The target is a DUF1659 domain-containing protein from Pediococcus, possibly just one domain of it: MEKNWLKTAVAVTMSGEGHEDGLKRSFANMPEVVTDDQIKGLGNVLEAVSNDKFDFATVTTTEKIVNN

The starting binder is an antibody Fv: VH: QVQLQESGPGLVKPSETLSLTCTVSGFSISKAYLHWVRQAPGKGLEWLGVIKNAATTTYNTPFTSRLTISVDTSKNQFSLKLSSVTAADTAVYYCARLRLSSLPHWGQGTLVTVSS VL: EIVLTQSPDFQSVTPKEKVTITCRASQSVEFFLHWYQQKPDQSPKLLIKHASTSVSGIPSRFSGSGSGTDFTLTINSLEAEDAATYYCQQKYDGLLTFGQGTKLEIK

Predicted starting complex, target first:
């Protein structure tokens, strides 16, 4: 089996008044590896430009697996 | 500090309307997701419905014809009305606030008995 | 409607033992599964949110695991005060539902 990375996306969930069940912001075209510090930095920027708090993020990686 | 407290009559006659109020503090009632949950004696938790942002309601399927949830922002209260009650509606009624799909804040609960 | 089925319904346990309670969802809820403890005549108390995230003020002996449809609440080294009924809950898509509950009592 051969594994090829295709893409990584990050979704950040924020909460605040009016969206206490969360508001999801999606970011495509991320590097193959996204570090905890990079995710924390993204969350900090989103907090700084909103009235919302960063609650959690999900990282989605898509890989192609080839049978050889 | 977030607080919720239920109030209302503890006894309701069959076929009448059960009416409860939850008084809240520590958050904006007009921008919150507020739930009613009940528990019959010796039974599990049953979700009744939610009012979101003092506007949009969703009711659990068995209650869609009998349940009304509303908000009075000037009093920091939201209310439950359940029509045409029977003995099966005897329960402890809780109000609760949702955050990110969970319910971290609950009132103390109030027992309502449906009896002649 | 997403149905949550807990196992067991009832368990009699000895202090200091490890206890596991399971919750199975009828369809995937991803990680949006939460656990509550309820003692007699008290409101439910949130123990674990989002499958495995700890809640402030909850003893570290409580932990959660799982994703998708199969979830576990674990109590490492049970204390007498942990005798209670435990519920799982989801609100992934649409209606909020609870499991039927698991009652723990001390031998």
């Amino acid at each position: 089996m051969e594994k090829n990375w295709l893409k990584t996306a990050v979704a950040v969930t924020m909460s605040g008044e009016g969206h206490e069940d969360g508001l999801k912001r999606s970011f495509a075209n991320m590097p193959e590896v996204v570090t905890d510090d990079q995710i924390k930095g993204l969350g900090n920027v989103l907090e700084a430009v909103s009235n919302d708090k960063f609650d959690f993020a999900t990282v989605t990686t898509t890989e192609k697996i080839v049978n050889n | 500090q977030v607080q919720l407290q239920e109030s209302g009559p503890g006894l309701v006659k069959p076929s009448e309307t059960l009416s409860l109020t939850c008084t809240v503090s520590g958050f904006s009632i007009s921008k919150a997701y507020l739930h009613w949950v009940r528990q019959a004696p010796g039974k599990g938790l049953e979700w009744l419905g939610v009012i979101k942002n003092a506007a949009t309601t969703t009711y659990n399927t068995p209650f869609t014809s009998r349940l009304t949830i509303s908000v009075d922002t000037s009093k920091n209260q939201f209310s439950l009305k359940l029509s045409s009650v029977t003995a099966a509606d005897t329960a402890v009624y809780y109000c609760a606030r949702l955050r990110l799909s969970s319910l971290p804040h609950w009132g103390q609960g109030t027992l309502v008995t449906v009896s002649s | 409607e997403i149905v949550l089925t807990q196992s067991p319904d009832f368990q009699s346990v000895t202090p200091k033992e490890k206890v596991t309670i399971t919750c199975r969802a009828s369809q995937s809820v991803e990680f949006f599964l939460h656990w509550y403890q309820q003692k007699p005549d008290q409101s439910p108390k949130l123990l674990i949110k989002h499958a495995s995230t700890s809640v402030s003020g909850i003893p570290s002996r409580f932990s959660g695991s799982g994703s998708g449809t199969d979830f576990t609440l674990t109590i490492n080294s049970l204390e007498a005060e942990d005798a209670a009924t435990y519920y799982c809950q989801q609100k992934y898509d649409g209606l909020l539902t609870f499991g039927q509950g698991t009652k723990l009592e001390i031998k």

The site combines an acidic target loop carrying Glu17, Glu20 and Asp21 with strands carrying Ser15, Lys53, Asp55, Phe56 and Thr58. Initially, the heavy chain covers most of the loop, while light-chain aromatics lie against target Phe56. Numbering is sequential along each chain, not an antibody scheme. All structures, and whether binding goes up or down, are computed predictions that no measurement has confirmed.

## Mutant 1

Heavy-chain R97Y, L98K, R99Y and S101Y rewrite CDR-H3. Both arginines contact target Glu20, Arg97 through a salt bridge, while Leu98 and Ser101 contact target Asp21.

Predicted affinity is much lower than for the starting design, which remains the reference (the best so far). No reliable pose emerges, though losing the salt bridge and crowding in three tyrosines could both hurt.

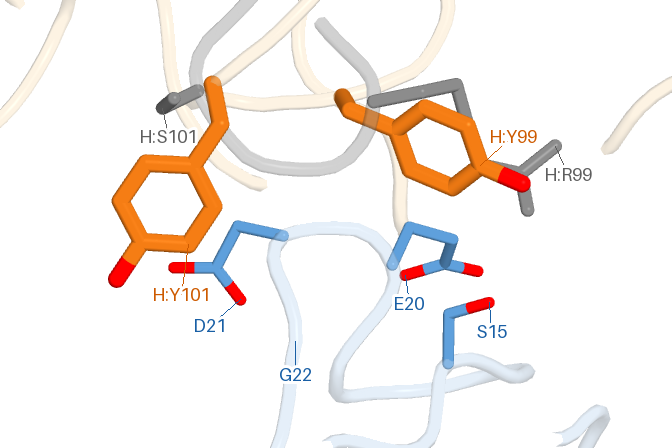
Heavy-chain R99Y and S101Y near target Ser15, Glu20 and Asp21, with old side chains gray, new ones orange and target residues blue. In every panel, a dashed line is a polar contact in that particular model; the text counts only contacts that most of the models share.

## Mutant 2

Heavy-chain K31R, A32N and L98N come with light-chain H50D. On the target, Lys31 pairs with Glu17, Ala32 grazes Glu20, Leu98 rests on Asp21 and His50 on Phe56.

This is expected to be a weaker binder. Arg31 keeps the packing but not the salt bridge, both asparagines make only glancing contact, and Asp50 disengages. Heavy-chain Arg97 also loses its salt bridge, suggesting a generally looser hold on the acidic loop.

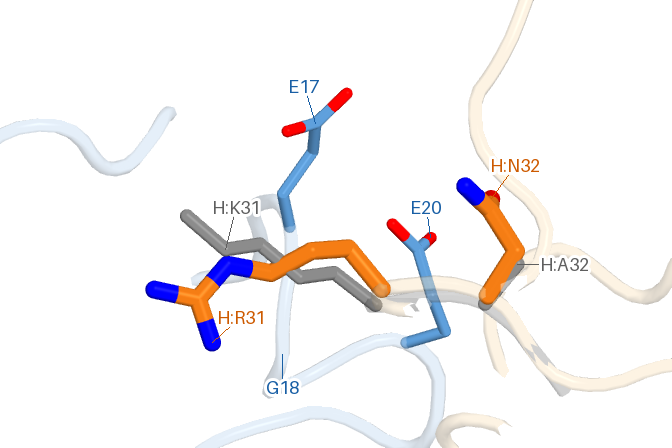
Heavy-chain K31R and A32N near target Glu17, Gly18 and Glu20.

## Mutant 3

Heavy-chain S28N and Y33T join light-chain S54A and G94S. Tyr33 lies against target Asp21 and Ser28 brushes target Glu17; the other two make no lasting contact.

Predicted affinity is higher, and this becomes the reference. Thr33 hydrogen-bonds through its backbone to target Glu20, and heavy-chain Lys52 gains a salt bridge to target Asp21, although heavy-chain Lys31 and light-chain Lys91 lose theirs. Removing the ring may let Lys52 in, but Y33T is not tested alone.

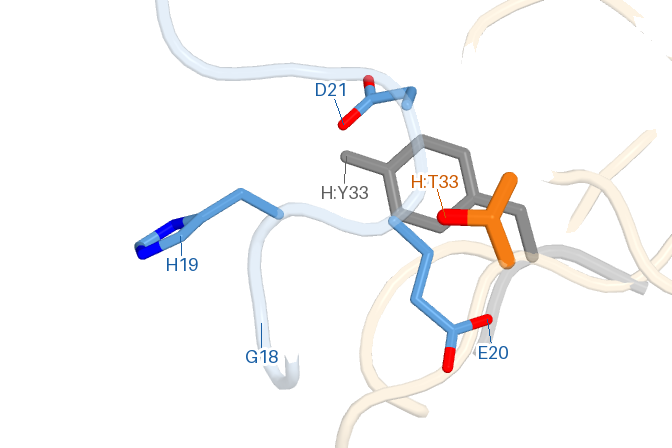
Heavy-chain Y33T beside target Gly18, His19, Glu20 and Asp21.

## Mutant 4

Heavy-chain R99F replaces an arginine that leans on target Glu20 without forming a salt bridge.

The mutant is expected to be a stronger binder and is carried forward. Phe99 spans target Ser15, Glu20 and Lys53. Heavy-chain Leu100 switches its backbone hydrogen bond from target Glu20 to Ser15, and heavy-chain Ser101 gains hydrogen bonds to target Asp55. The neutral ring probably suits the aliphatic stems of glutamate and lysine, settling CDR-H3 against the strands.

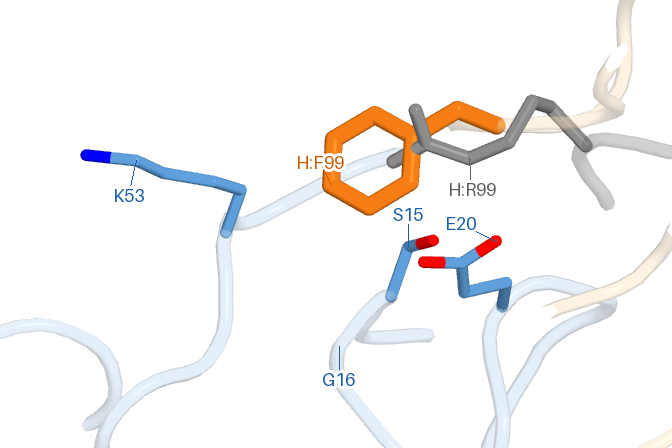
Heavy-chain R99F among target Ser15, Glu20 and Lys53.

## Mutant 5

Heavy-chain R97G and L100H accompany light-chain F31H and K49R. Arg97 pairs with target Glu20, and Leu100 covers target Ser15, Lys53 and Asp55. Phe31 meets target Phe56 and Thr58, while Lys49 skims target Asp55.

Predicted affinity is far lower, with no dependable pose. Removing a salt bridge and two hydrophobic side chains together is a plausible cause.

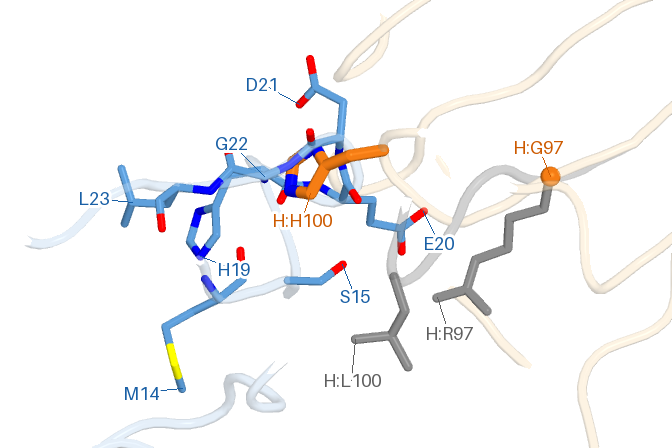
Heavy-chain L100H and R97G overlaid on the reference pose, near target Ser15, Glu20 and Asp21.

## Mutant 6

Heavy-chain P104A comes with light-chain T53E, K91R and D93G. None of the four old residues consistently touches the target.

Predicted affinity is higher, so all four enter the reference. Arg91 hydrogen-bonds to the backbone of target Asp21, while light-chain His50 loses a hydrogen bond to target Asp55. Arginine's reach may help, as may removing Asp93 when the target loop is acidic, but their effects cannot be separated.

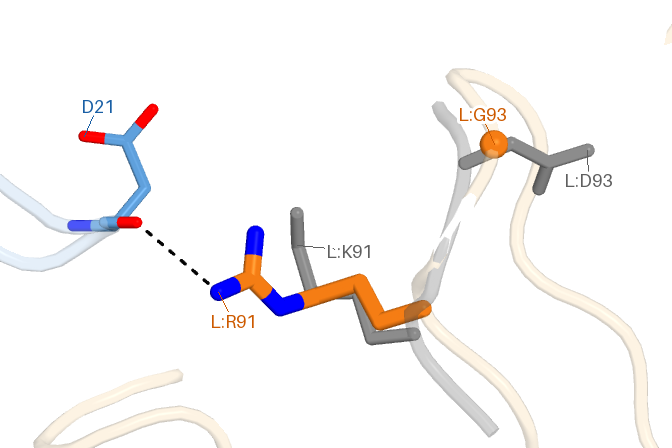
Light-chain K91R and D93G with target Asp21.

## Mutant 7

The mutations are heavy-chain T33K, F99P and S101T and light-chain F32N. Thr33 contacts target Glu20 and Asp21, Phe99 spans target Ser15, Glu20 and Lys53, Ser101 bonds to target Asp55, and Phe32 meets target Phe56.

A much weaker binder is expected. The pose is uncertain, but two aromatic contacts are removed and proline may distort CDR-H3.

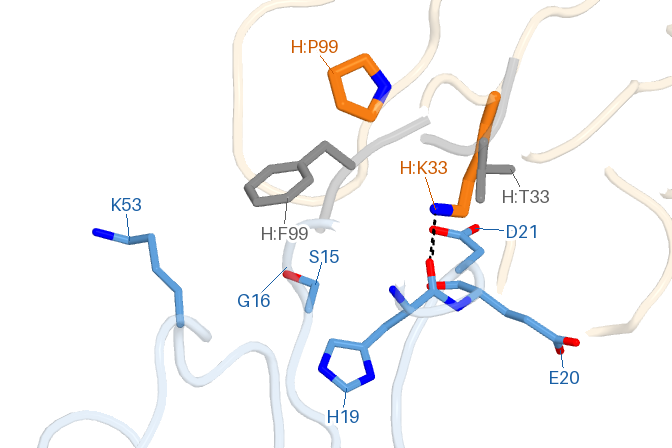
Heavy-chain T33K and F99P near target Ser15, Glu20, Asp21 and Lys53.

## Mutant 8

Heavy-chain L98E joins light-chain F31R, K49N and H50F. Leu98 rests on target Asp21, Phe31 and His50 on target Phe56, and Lys49 now forms a salt bridge with target Asp55.

Predicted affinity is much lower, and the complex cannot be placed reliably. Glu98 would put an acid beside an acid, and Asn49 cannot supply the lysine's charge.

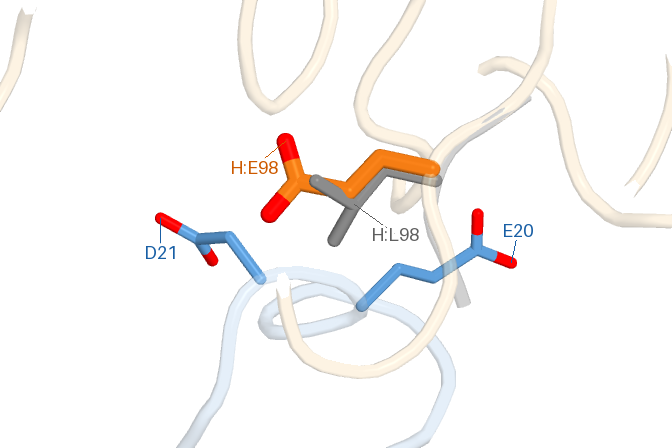
Heavy-chain L98E overlaid on the reference pose, beside target Glu20 and Asp21.

## Mutant 9

Heavy-chain K31D, A32R, L98N and S101K alter residues that contact, respectively, target Glu17 and Gly18, Glu20 (faintly), Asp21 and Asp55.

This is expected to be a far weaker binder, with no trustworthy pose. Asp31 may repel target Glu17, and lysine may not fit where the small serine makes its hydrogen bonds.

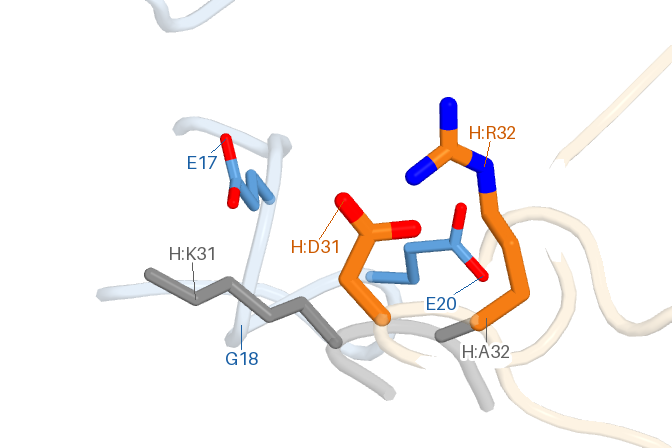
Heavy-chain K31D and A32R near target Glu17, Gly18 and Glu20.

## Mutant 10

Heavy-chain A32D accompanies light-chain F31L, K49V and R91Y. In that order, the old residues graze target Glu20, cover Phe56 and Thr58, pair with Asp55 and bond to the Asp21 backbone.

Predicted affinity is sharply lower. No convincing pose is available, but adding an acid while removing two positive charges probably clashes with this acidic site.

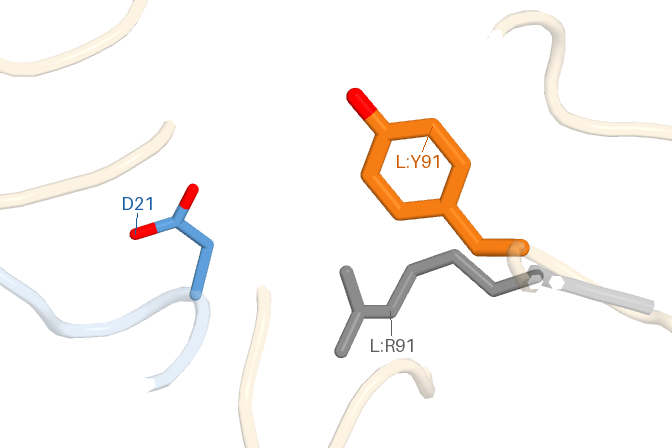
Light-chain R91Y overlaid on the reference pose, with target Asp21.

## Mutant 11

Heavy-chain K52N changes only the lysine that packs against target Asp21 and forms a salt bridge with it.

The result is a much lower predicted affinity. Asn52 hardly reaches the aspartate, and heavy-chain Thr33 and Phe99 lose packing too. Light-chain Arg91 picks up a salt bridge to target Asp21 without rescuing the mutant, so the long, charged Lys52 seems to position the loop for other contacts.

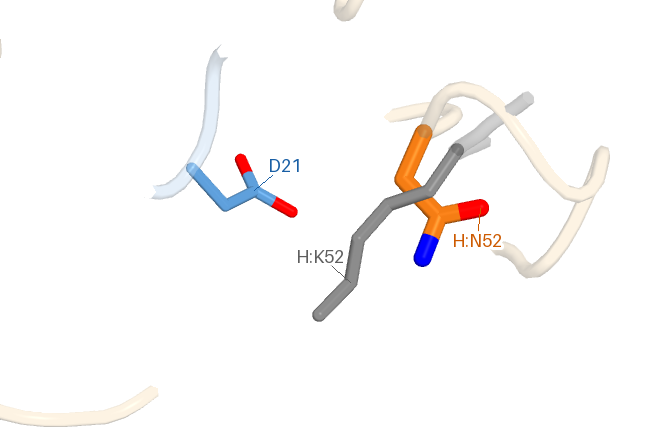
Heavy-chain K52N beside target Asp21.

## Mutant 12

Heavy-chain T33Y and A104E come with light-chain R91K and G93D. Thr33 contacts target Glu20 and Asp21, Arg91 bonds to the latter's backbone, and the others lack steady contacts.

A far weaker binder is expected. Tyr33 contacts target Gly18, His19 and Asp21, but heavy-chain Phe99 loses its packing with all three partners. The bulky tyrosine may win local contacts at the expense of CDR-H3's fit.

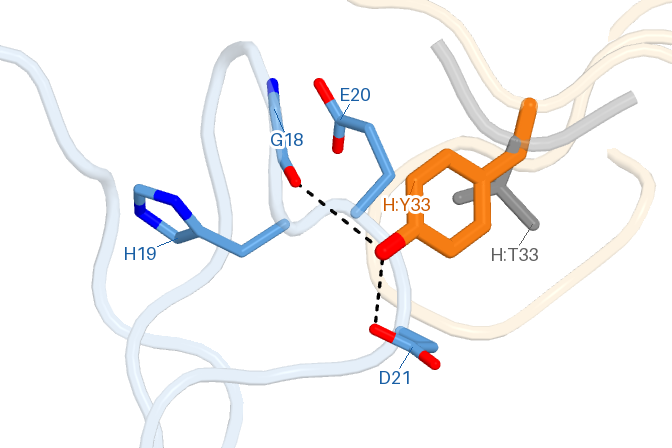
Heavy-chain T33Y beside target Gly18, His19, Glu20 and Asp21.

## Mutant 13

Here the mutations are heavy-chain A32V, A55G, T57V and L98G. Ala32 brushes target Glu20 and Leu98 lies on target Asp21, while the other two have no regular partner.

Predicted affinity is much lower. Val32 packs against target Glu20, but Gly98 gives up Asp21, and heavy-chain Phe99 leaves target Glu20 and Lys53. Glycine may make CDR-H3 too flexible, or valine may displace it.

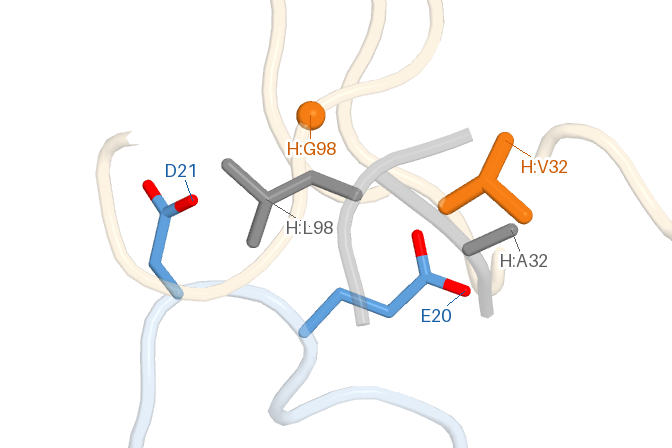
Heavy-chain L98G and A32V near target Glu20 and Asp21.

## Mutant 14

Heavy-chain A32S, T33Y, L98E and S102G change three residues around target Glu20 and Asp21, plus Ser102, which has no stable contact.

This mutant is expected to be a much weaker binder, and its pose is unresolved. Bulk at 33 and negative charge at 98 are suspects, as in mutants 12 and 8.

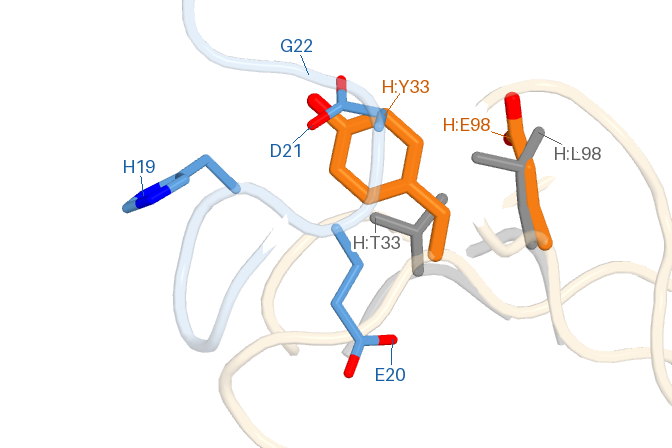
Heavy-chain T33Y and L98E overlaid on the reference pose, near target His19, Glu20 and Asp21.

## Mutant 15

Heavy-chain K31I, K52T, F99Y and L100Q span the site. Lys31 contacts target Glu17 and Gly18, Lys52 pairs with target Asp21, and Phe99 and Leu100 both cover target Ser15 and Lys53.

Predicted affinity is far lower. Ile31 still packs, but Thr52 disengages, and Tyr99 and Gln100 leave the strands, touching only target Glu20. Given mutant 11, losing Lys52 could explain much of this.

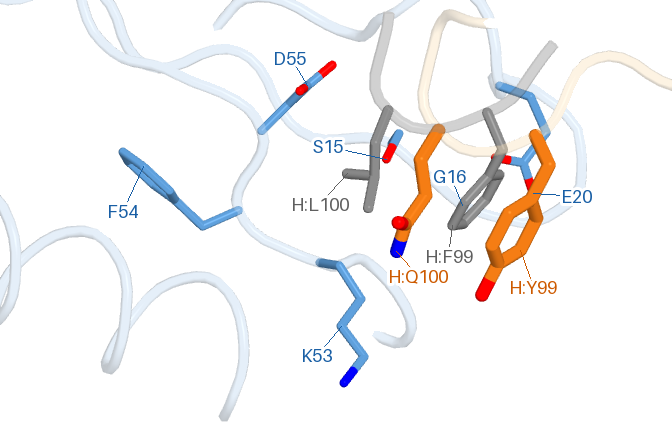
Heavy-chain L100Q and F99Y near target Ser15, Glu20, Lys53 and Asp55.

## Mutant 16

Heavy-chain T33D and F99R join light-chain V55D and R91K. Thr33 and Arg91 hold the target loop around Asp21, Phe99 covers target Ser15, Glu20 and Lys53, and Val55 has no steady partner.

Predicted affinity is lower. Lys91 forms a salt bridge with target Asp21, but Asp33 brings a like charge close to it. Arg99 trades packing for a hydrogen bond to target Ser15. Repulsion and the reversal of mutant 4 probably both contribute.

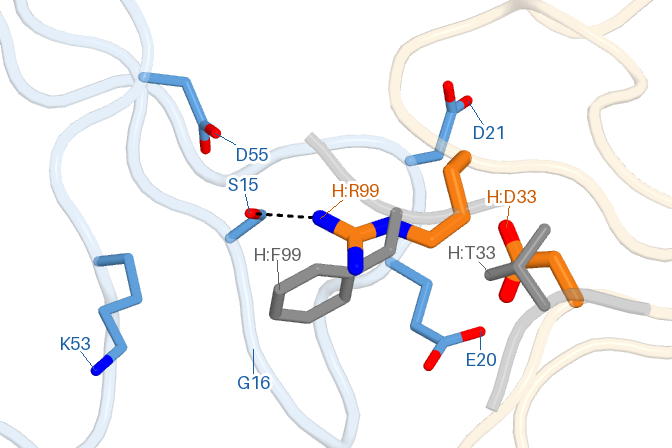
Heavy-chain F99R and T33D near target Ser15, Glu20, Asp21 and Lys53.

## Mutant 17

Heavy-chain K31Q, R97Y and F99H accompany light-chain H50R. Lys31 meets target Glu17 and Gly18, Arg97 and Phe99 share target Glu20, and His50 rests on target Phe56.

A much weaker binder is expected. Gln31 preserves the backbone bond and Arg50 adds a salt bridge to target Asp55. However, Tyr97 only grazes target Glu20, and His99 hydrogen-bonds to it instead of packing. Those losses likely outweigh the gain.

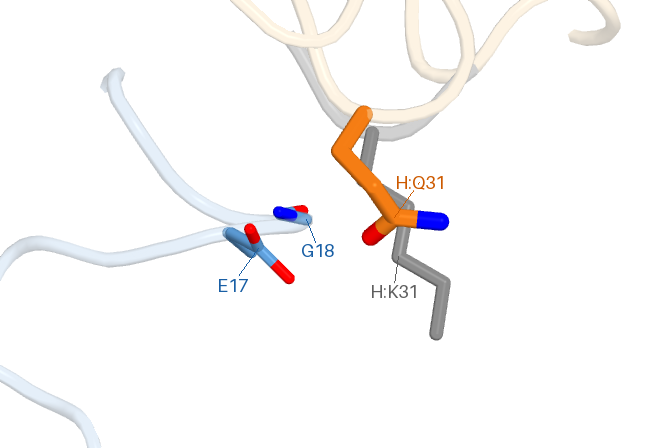
Heavy-chain K31Q beside target Glu17 and Gly18.

## What the predictions favor

The best design is mutant 6, with far higher predicted affinity than the start and an interface modelled with moderate confidence. It carries heavy-chain S28N, Y33T, R99F and P104A and light-chain T53E, S54A, K91R, D93G and G94S.

Its sequence is: VH: QVQLQESGPGLVKPSETLSLTCTVSGFNISKATLHWVRQAPGKGLEWLGVIKNAATTTYNTPFTSRLTISVDTSKNQFSLKLSSVTAADTAVYYCARLFLSSLAHWGQGTLVTVSS VL: EIVLTQSPDFQSVTPKEKVTITCRASQSVEFFLHWYQQKPDQSPKLLIKHASEAVSGIPSRFSGSGSGTDFTLTINSLEAEDAATYYCQQRYGSLLTFGQGTKLEIK

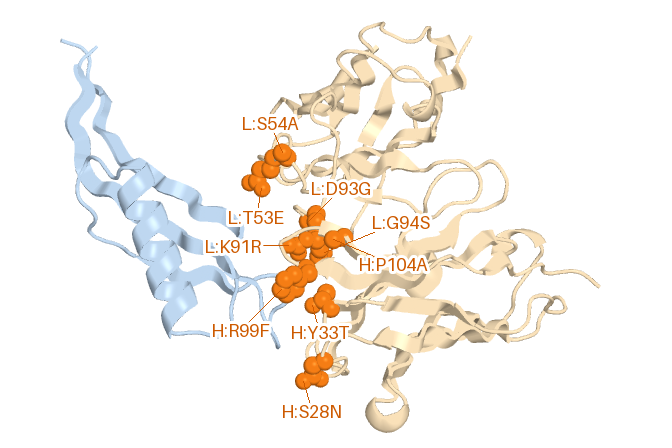
The whole final complex, with the target pale blue, the binder pale orange and side chains that differ from the start as orange spheres.

The predictions favor well-placed positive charges around the acidic loop and hydrophobic packing on the strands. The clearest evidence, from single mutations, supports heavy-chain Lys52 against target Asp21 and heavy-chain Phe99 across target Ser15, Glu20 and Lys53.

Combined mutations give more tentative support to the rest. In the heavy chain, they favor a small, neutral Thr33, Arg97 paired with target Glu20, leucines at 98 and 100, and Ser101 bonded to target Asp55. In the light chain, they favor aromatics at 31, 32 and 50 around target Phe56, Lys49 beside target Asp55, and Arg91 at the backbone of target Asp21.

They disfavor acids at heavy-chain 31, 32, 33 and 98, bulk at heavy-chain 33, and new contacts gained at the cost of Phe99's packing. Positive charge alone is not enough: at heavy-chain 99, phenylalanine gives higher predicted affinity than arginine, even beside a glutamate.